Substitutions in a nanobody designed against a PilZ domain-containing protein

The target is a PilZ domain-containing protein from Bacillales.

Target sequence: MSENRREFFRVIFNQAVNGKVSISRGAFLPIEIYNVSAGGLFFISSLNIPLEESLYCSFEILDSSFLLEGTVVRKSTGAEMIEYGVEFSVDQGTSSELFKQLNYSQMRKRKRKGSRVE

Starting nanobody, numbered sequentially along the chain: DVQLVESGGGLVQPGGSLRLSCAASGFTSSIKLMGWFRQAPGKEREFIGAIIVSEGAAWYAYSEKGRFTISRDNSKNTLYLQMNSLRPEDTAVYYCAASQYSYISTNNMEYWGQGTLVTVSS

The two are predicted to dock like this:
Amino acid sequence: MSENRREFFRVIFNQAVNGKVSISRGAFLPIEIYNVSAGGLFFISSLNIPLEESLYCSFEILDSSFLLEGTVVRKSTGAEMIEYGVEFSVDQGTSSELFKQLNYSQMRKRKRKGSRVE
Amino acid sequence: DVQLVESGGGLVQPGGSLRLSCAASGFTSSIKLMGWFRQAPGKEREFIGAIIVSEGAAWYAYSEKGRFTISRDNSKNTLYLQMNSLRPEDTAVYYCAASQYSYISTNNMEYWGQGTLVTVSS
């Protein structure tokens, strides 16, 4: 299977999801994640992170905890908070599992009639 | 070809502390993550936390209350779990796990130890 054929669904959260980030292999610090796909994520933080900085991003989807290495490719500064886009740099097995968990999460929501979104 | 051996479990009083060890051996150069899980009687395995092998940075399940600390000794290829302020509900078999991938899951880890029993009882 060609790596170039991966599909990237982007799950947009109704409420930002708690996650953590390690900058330049430092301690993990909290962030708020807007959305996630198998290829990247967007988050908000008061942390000041340079473009092209290397990150580890950690978050949970269903019963799996992900730790994804990535690079800051987008930075947009607001009044007190900064918006970041991260492009993941992870092995194919991890990317495939994240894609499956994102899809399963969305399919579970659609199957549970009347379920409240967290 | 990776073997994980836990040790340090035992009987401890409520409020006590215990340090678990997980020695890794075999073909360990490909291991990216190591972590701790536990399984209480009649319950599913529960993720506690994990560490990046190359860097030593740890992260924990969001449900973790800050009583447990994960660390690693690179020179001994050994993972530790320091448990403080133990309560009867911490009674479980504690498992070490390892992965060559960037994720940890109760159902999808590649390598597991045999487990070590921790009993918290007065």

Nothing here has been assayed: all structures and effects on binding are a model's predictions.

1. Binder E55, in CDR2, lies against target R25 and forms a salt bridge with it. What does E55V do? Prediction: The substitution is expected to reduce affinity, so the starting design remains the parent sequence. The variant cannot be placed reliably on the target, but the likely cost is the charge pair, which valine cannot form.

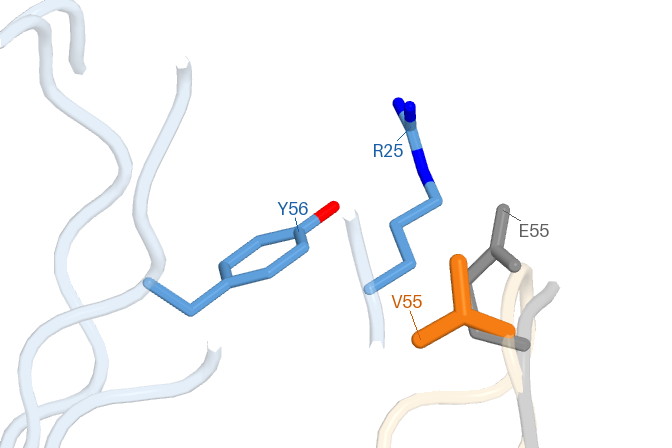
E55V laid onto the parent's pose near target R25 and Y56, with the old side chain gray, the new one orange and target residues blue. These views use one predicted model apiece and draw its polar contacts as dashes; a bond that most other predictions lack is treated as absent in the text.

2. In CDR3, binder S102 hydrogen-bonds through its backbone to target T94 and the backbone of target L67, and also rests against T94. How does S102G fare? Prediction: It scores about level with the parent sequence and is not kept. Both hydrogen bonds survive, as neither needs a side chain. The packing against T94 goes, perhaps offset by new packing of binder L33 against target L67 and binder W59 against target S58.

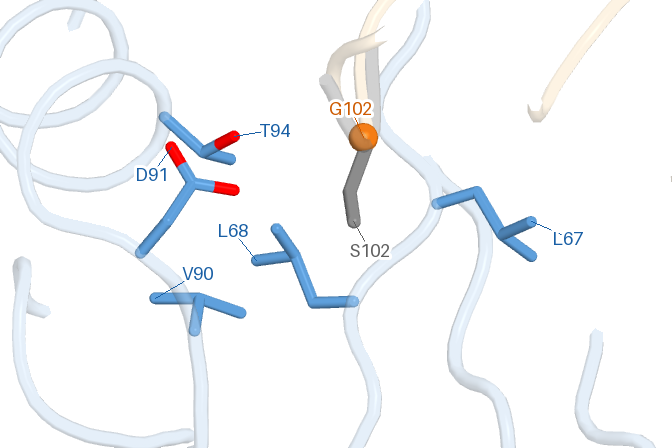
S102G with target L67, D91 and T94.

3. Binder Y101, in CDR3, sits against G93 in a target helix. What follows from Y101I? Prediction: It is predicted to impair binding severely and is dropped. No dependable pose emerges. Glycine leaves the helix backbone exposed, and a flat ring may cover that surface better than a branched side chain can.

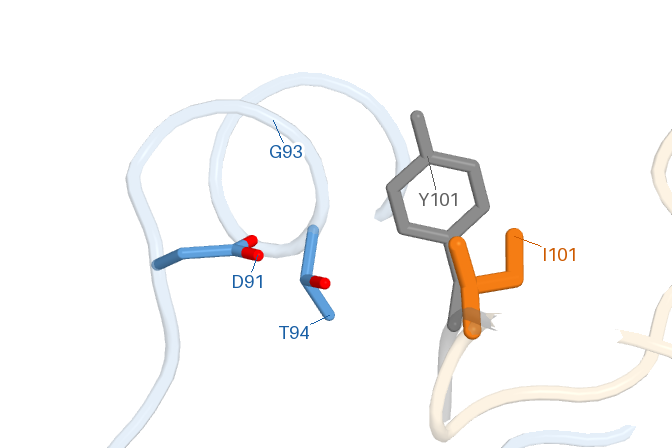
Y101I with target D91, G93 and T94.

4. Binder S105, in CDR3, contacts S64 on a target strand. What is the effect of S105E? Prediction: The variant scores far below the parent sequence, which stays. Its placement is uncertain, but glutamate plausibly crowds the site and brings negative charge near target D63 and E97.

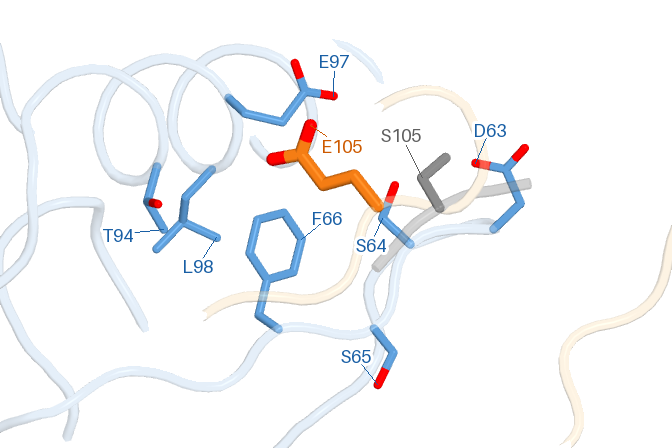
S105E laid onto the parent's pose near target D63, S64 and E97.

5. Binder I52, in CDR2, meets a hydrophobic patch formed by target F28, Y56 and L67. How does I52Y compare? Prediction: It is predicted to diminish binding and is set aside. There is no trustworthy complex to inspect, though tyrosine may be too bulky or too polar for this spot.

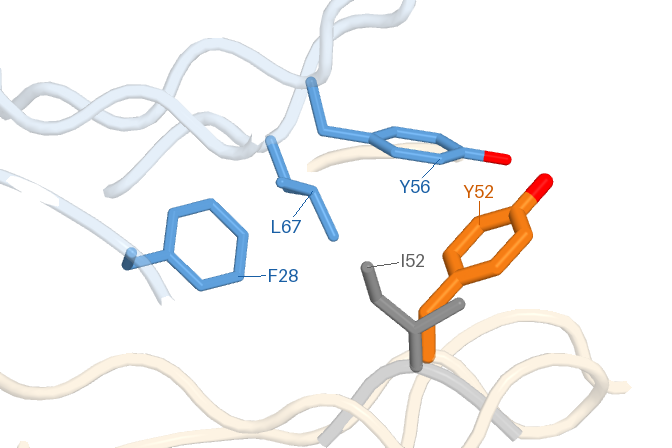
I52Y with target F28, Y56 and L67.

6. What about I52F, at the same contact with target F28, Y56 and L67? Prediction: This also scores below the parent sequence and is discarded, again without a reliable pose. Phenylalanine lacks tyrosine's hydroxyl, so the size or shape of the ring is the likelier problem in both variants.

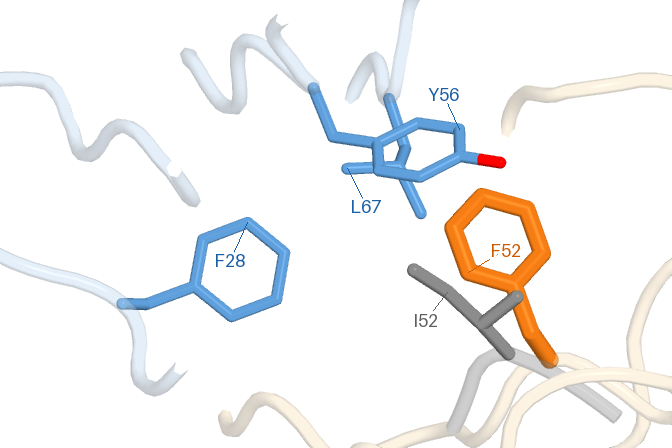
I52F with target F28, Y56 and L67.

7. Binder Y103, in CDR3, lies against F66 on a target strand and T94 and E97 on a target helix. What does Y103R do? Prediction: It is predicted to be highly damaging and is not kept. The model finds no convincing bound arrangement. Arginine could in principle pair with E97, but that apparently cannot replace the ring's packing.

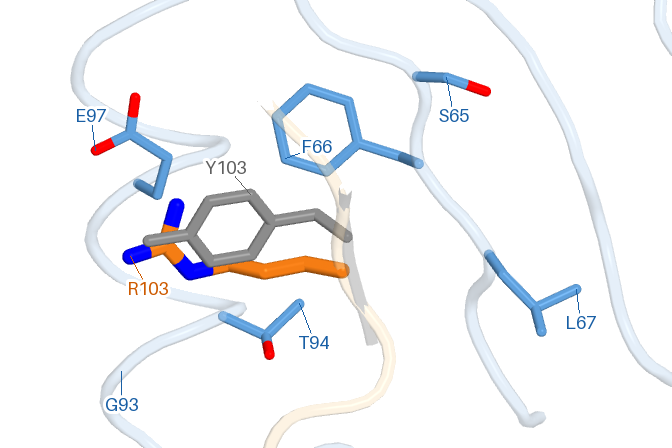
Y103R laid onto the parent's pose near target F66, T94 and E97.

8. How does Y103I fare, replacing the same ring against target F66, T94 and E97? Prediction: It is expected to reduce affinity, and tyrosine stays. The new contacts are uncertain, but the result suggests that hydrophobicity is insufficient without the reach and flat face of the ring.

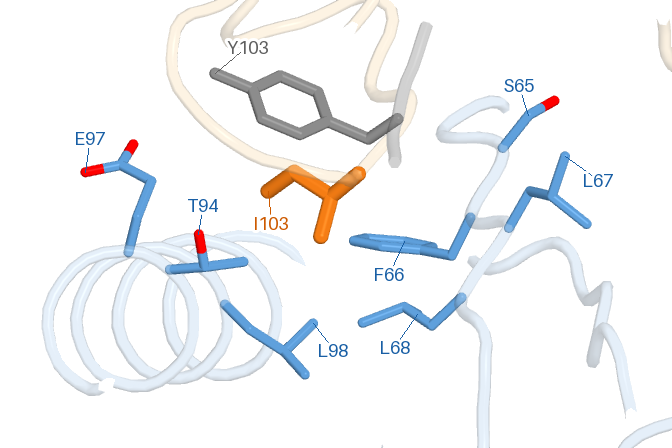
Y103I with target F66, T94 and E97.

9. What happens when Y103Q puts an amide in place of the ring that touches target F66, T94 and E97? Prediction: The variant scores below the parent sequence and is dropped. It too lacks a dependable pose. Glutamine can form hydrogen bonds, but probably offers too little nonpolar surface.

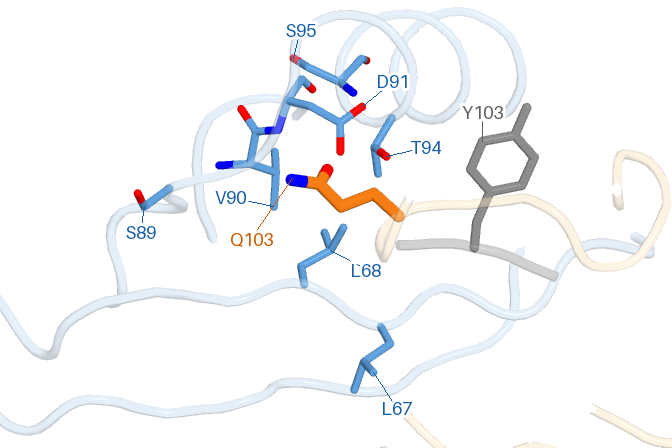
Y103Q laid onto the parent's pose near target L67, D91 and T94.

10. I52V removes one carbon from the binder side chain that contacts target F28, Y56 and L67. What is the result? Prediction: It is predicted to be tolerated, with no clear gain, and is not carried forward. Valine retains only the L67 contact, which seems sufficient in this background.

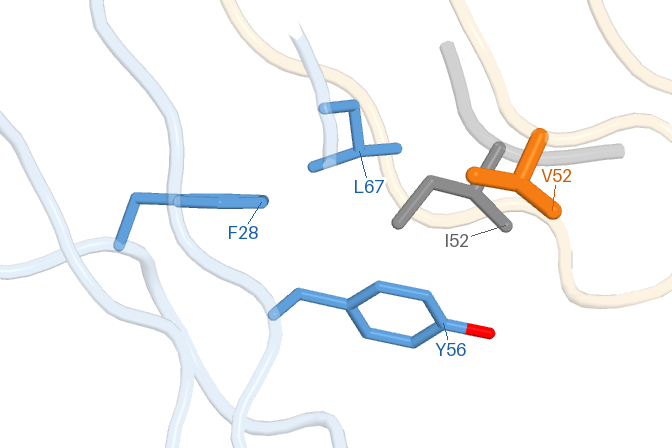
I52V with target F28, Y56 and L67.

11. Binder N107, in CDR3, hydrogen-bonds to D63 in a target loop. What does N107R do? Prediction: It is predicted to improve binding and enters the parent sequence. Arginine lies against D63 and forms a salt bridge with it. The gain probably comes from giving this acidic residue an oppositely charged partner and more contact surface.

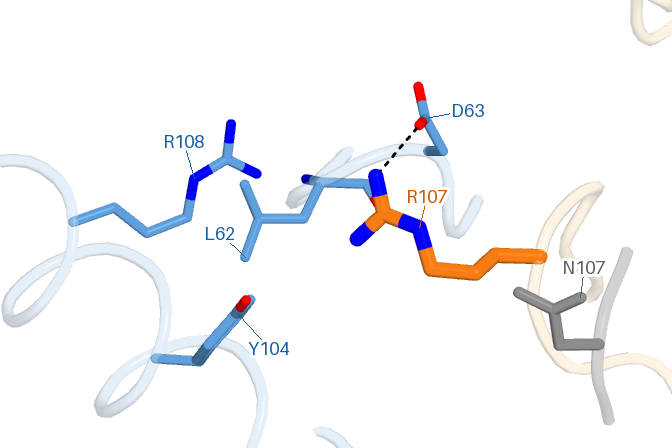
N107R with target L62, D63, Y104 and R108.

12. Binder S102 makes backbone hydrogen bonds to target L67 and T94 and rests against T94. How does S102I fare? Prediction: It is expected to reduce affinity sharply and is rejected. No reliable pose is found. A bulky, branched side chain may prevent the close approach that those hydrogen bonds require.

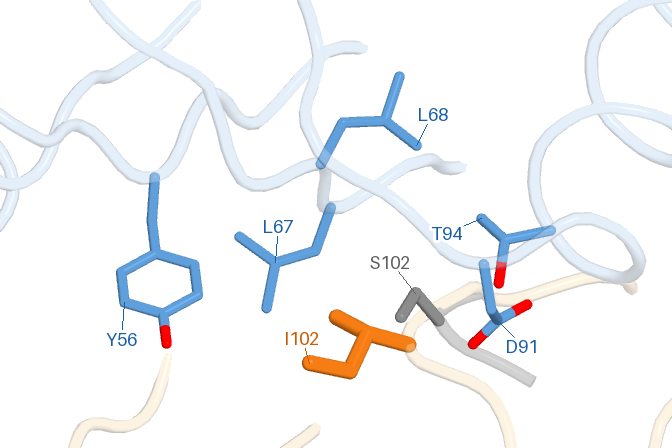
S102I with target L67, D91 and T94.

13. With R107 in the parent sequence, what does S102G do to the binder at this same contact with target L67 and T94? Prediction: The variant scores above the parent sequence and replaces it. Glycine keeps both backbone hydrogen bonds and gives up the T94 packing. Elsewhere, new hydrogen bonds join binder Y62 to target N18 and binder N108 to target E97, so glycine may let the binder settle differently. Since it was neutral in variant 2, its benefit appears to depend on R107.

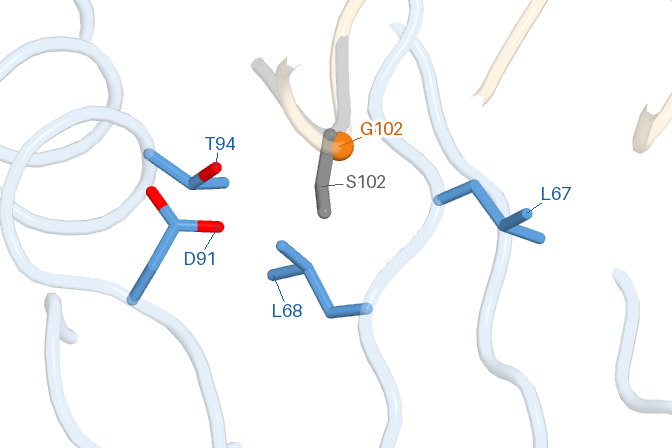
S102G with target L67, L68, D91 and T94.

14. Binder I52 contacts target F28, Y56 and L67. What is the effect of I52V alongside G102 and R107? Prediction: It is predicted to diminish binding greatly, so isoleucine stays. Valine only grazes Y56 and L67, although binder R107 gains a hydrogen bond to target Q101. This parent may sit so that a shorter side chain cannot reach the patch properly, which would explain why the tolerance in variant 10 does not carry over.

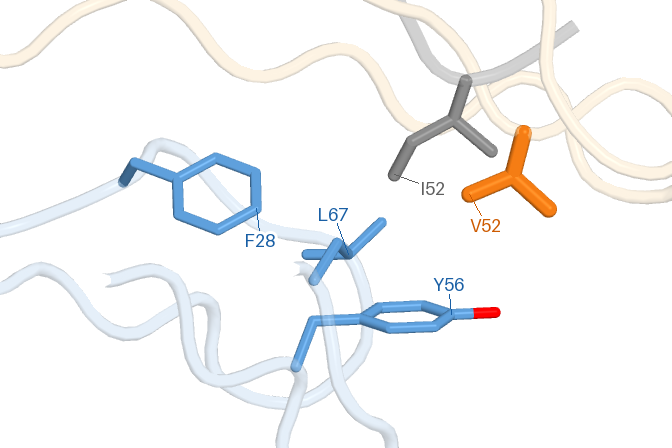
I52V with target F28, Y56 and L67.

15. Binder A57, in CDR2, makes only glancing contact with target F28 in the current parent sequence. What follows from A57L? Prediction: It is expected to enhance affinity and is adopted. Leucine reaches both R25 and F28 in the target loop, probably burying parts of the aromatic ring and the arginine's hydrocarbon stem that alanine leaves uncovered.

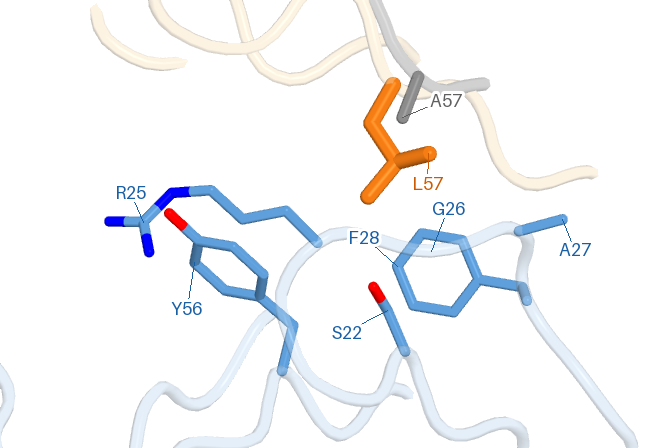
A57L with target R25, F28 and Y56.

16. Binder Y103 still lies against target F66, T94 and E97. How does Y103N compare? Prediction: It scores far below the parent sequence and is not kept. Asparagine retains the F66 contact but loses T94 and E97, so it is probably too short to span strand and helix.

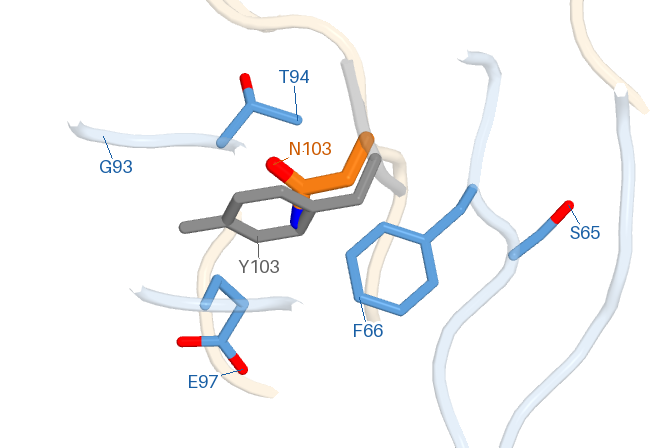
Y103N with target F66, T94 and E97.

The best design is variant 15, which carries A57L, S102G and N107R. It scores far above the starting design, and its interface is predicted with confidence.

Final sequence: DVQLVESGGGLVQPGGSLRLSCAASGFTSSIKLMGWFRQAPGKEREFIGAIIVSEGLAWYAYSEKGRFTISRDNSKNTLYLQMNSLRPEDTAVYYCAASQYGYISTRNMEYWGQGTLVTVSS

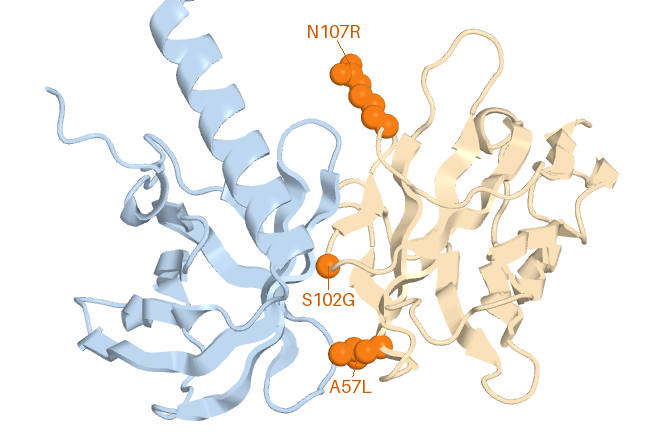
The final complex, with the target pale blue, the binder pale orange and the side chains that differ from the start as orange spheres.

Against this target, the predictions favor a CDR3 that pairs backbone to backbone with a strand and its adjoining loop: binder G102 with target L67, I104 with S65, and T106 with D63. Binder position 102 should be small, with glycine preferred once R107 is present to pair with target D63. Tyrosine is favored at binder position 101, over target G93, and at 103, across target F66, T94 and E97.

In CDR2, they favor an acidic residue at 55 facing target R25, isoleucine at 52 against target Y56 and L67, and leucine at 57 against target R25 and F28. Binder L33, F47, W59, Y60 and Y62 also make modelled contacts, but no variant tests them.

The predictions argue against aromatic rings at binder position 52, valine at 55, isoleucine at 101 or 102, nonaromatic residues at 103, and glutamate at 105, where a small serine hydrogen-bonds to target D63 and S64. Valine at 52 is also a risk, being neutral in the starting design but predicted to be highly damaging alongside G102 and R107.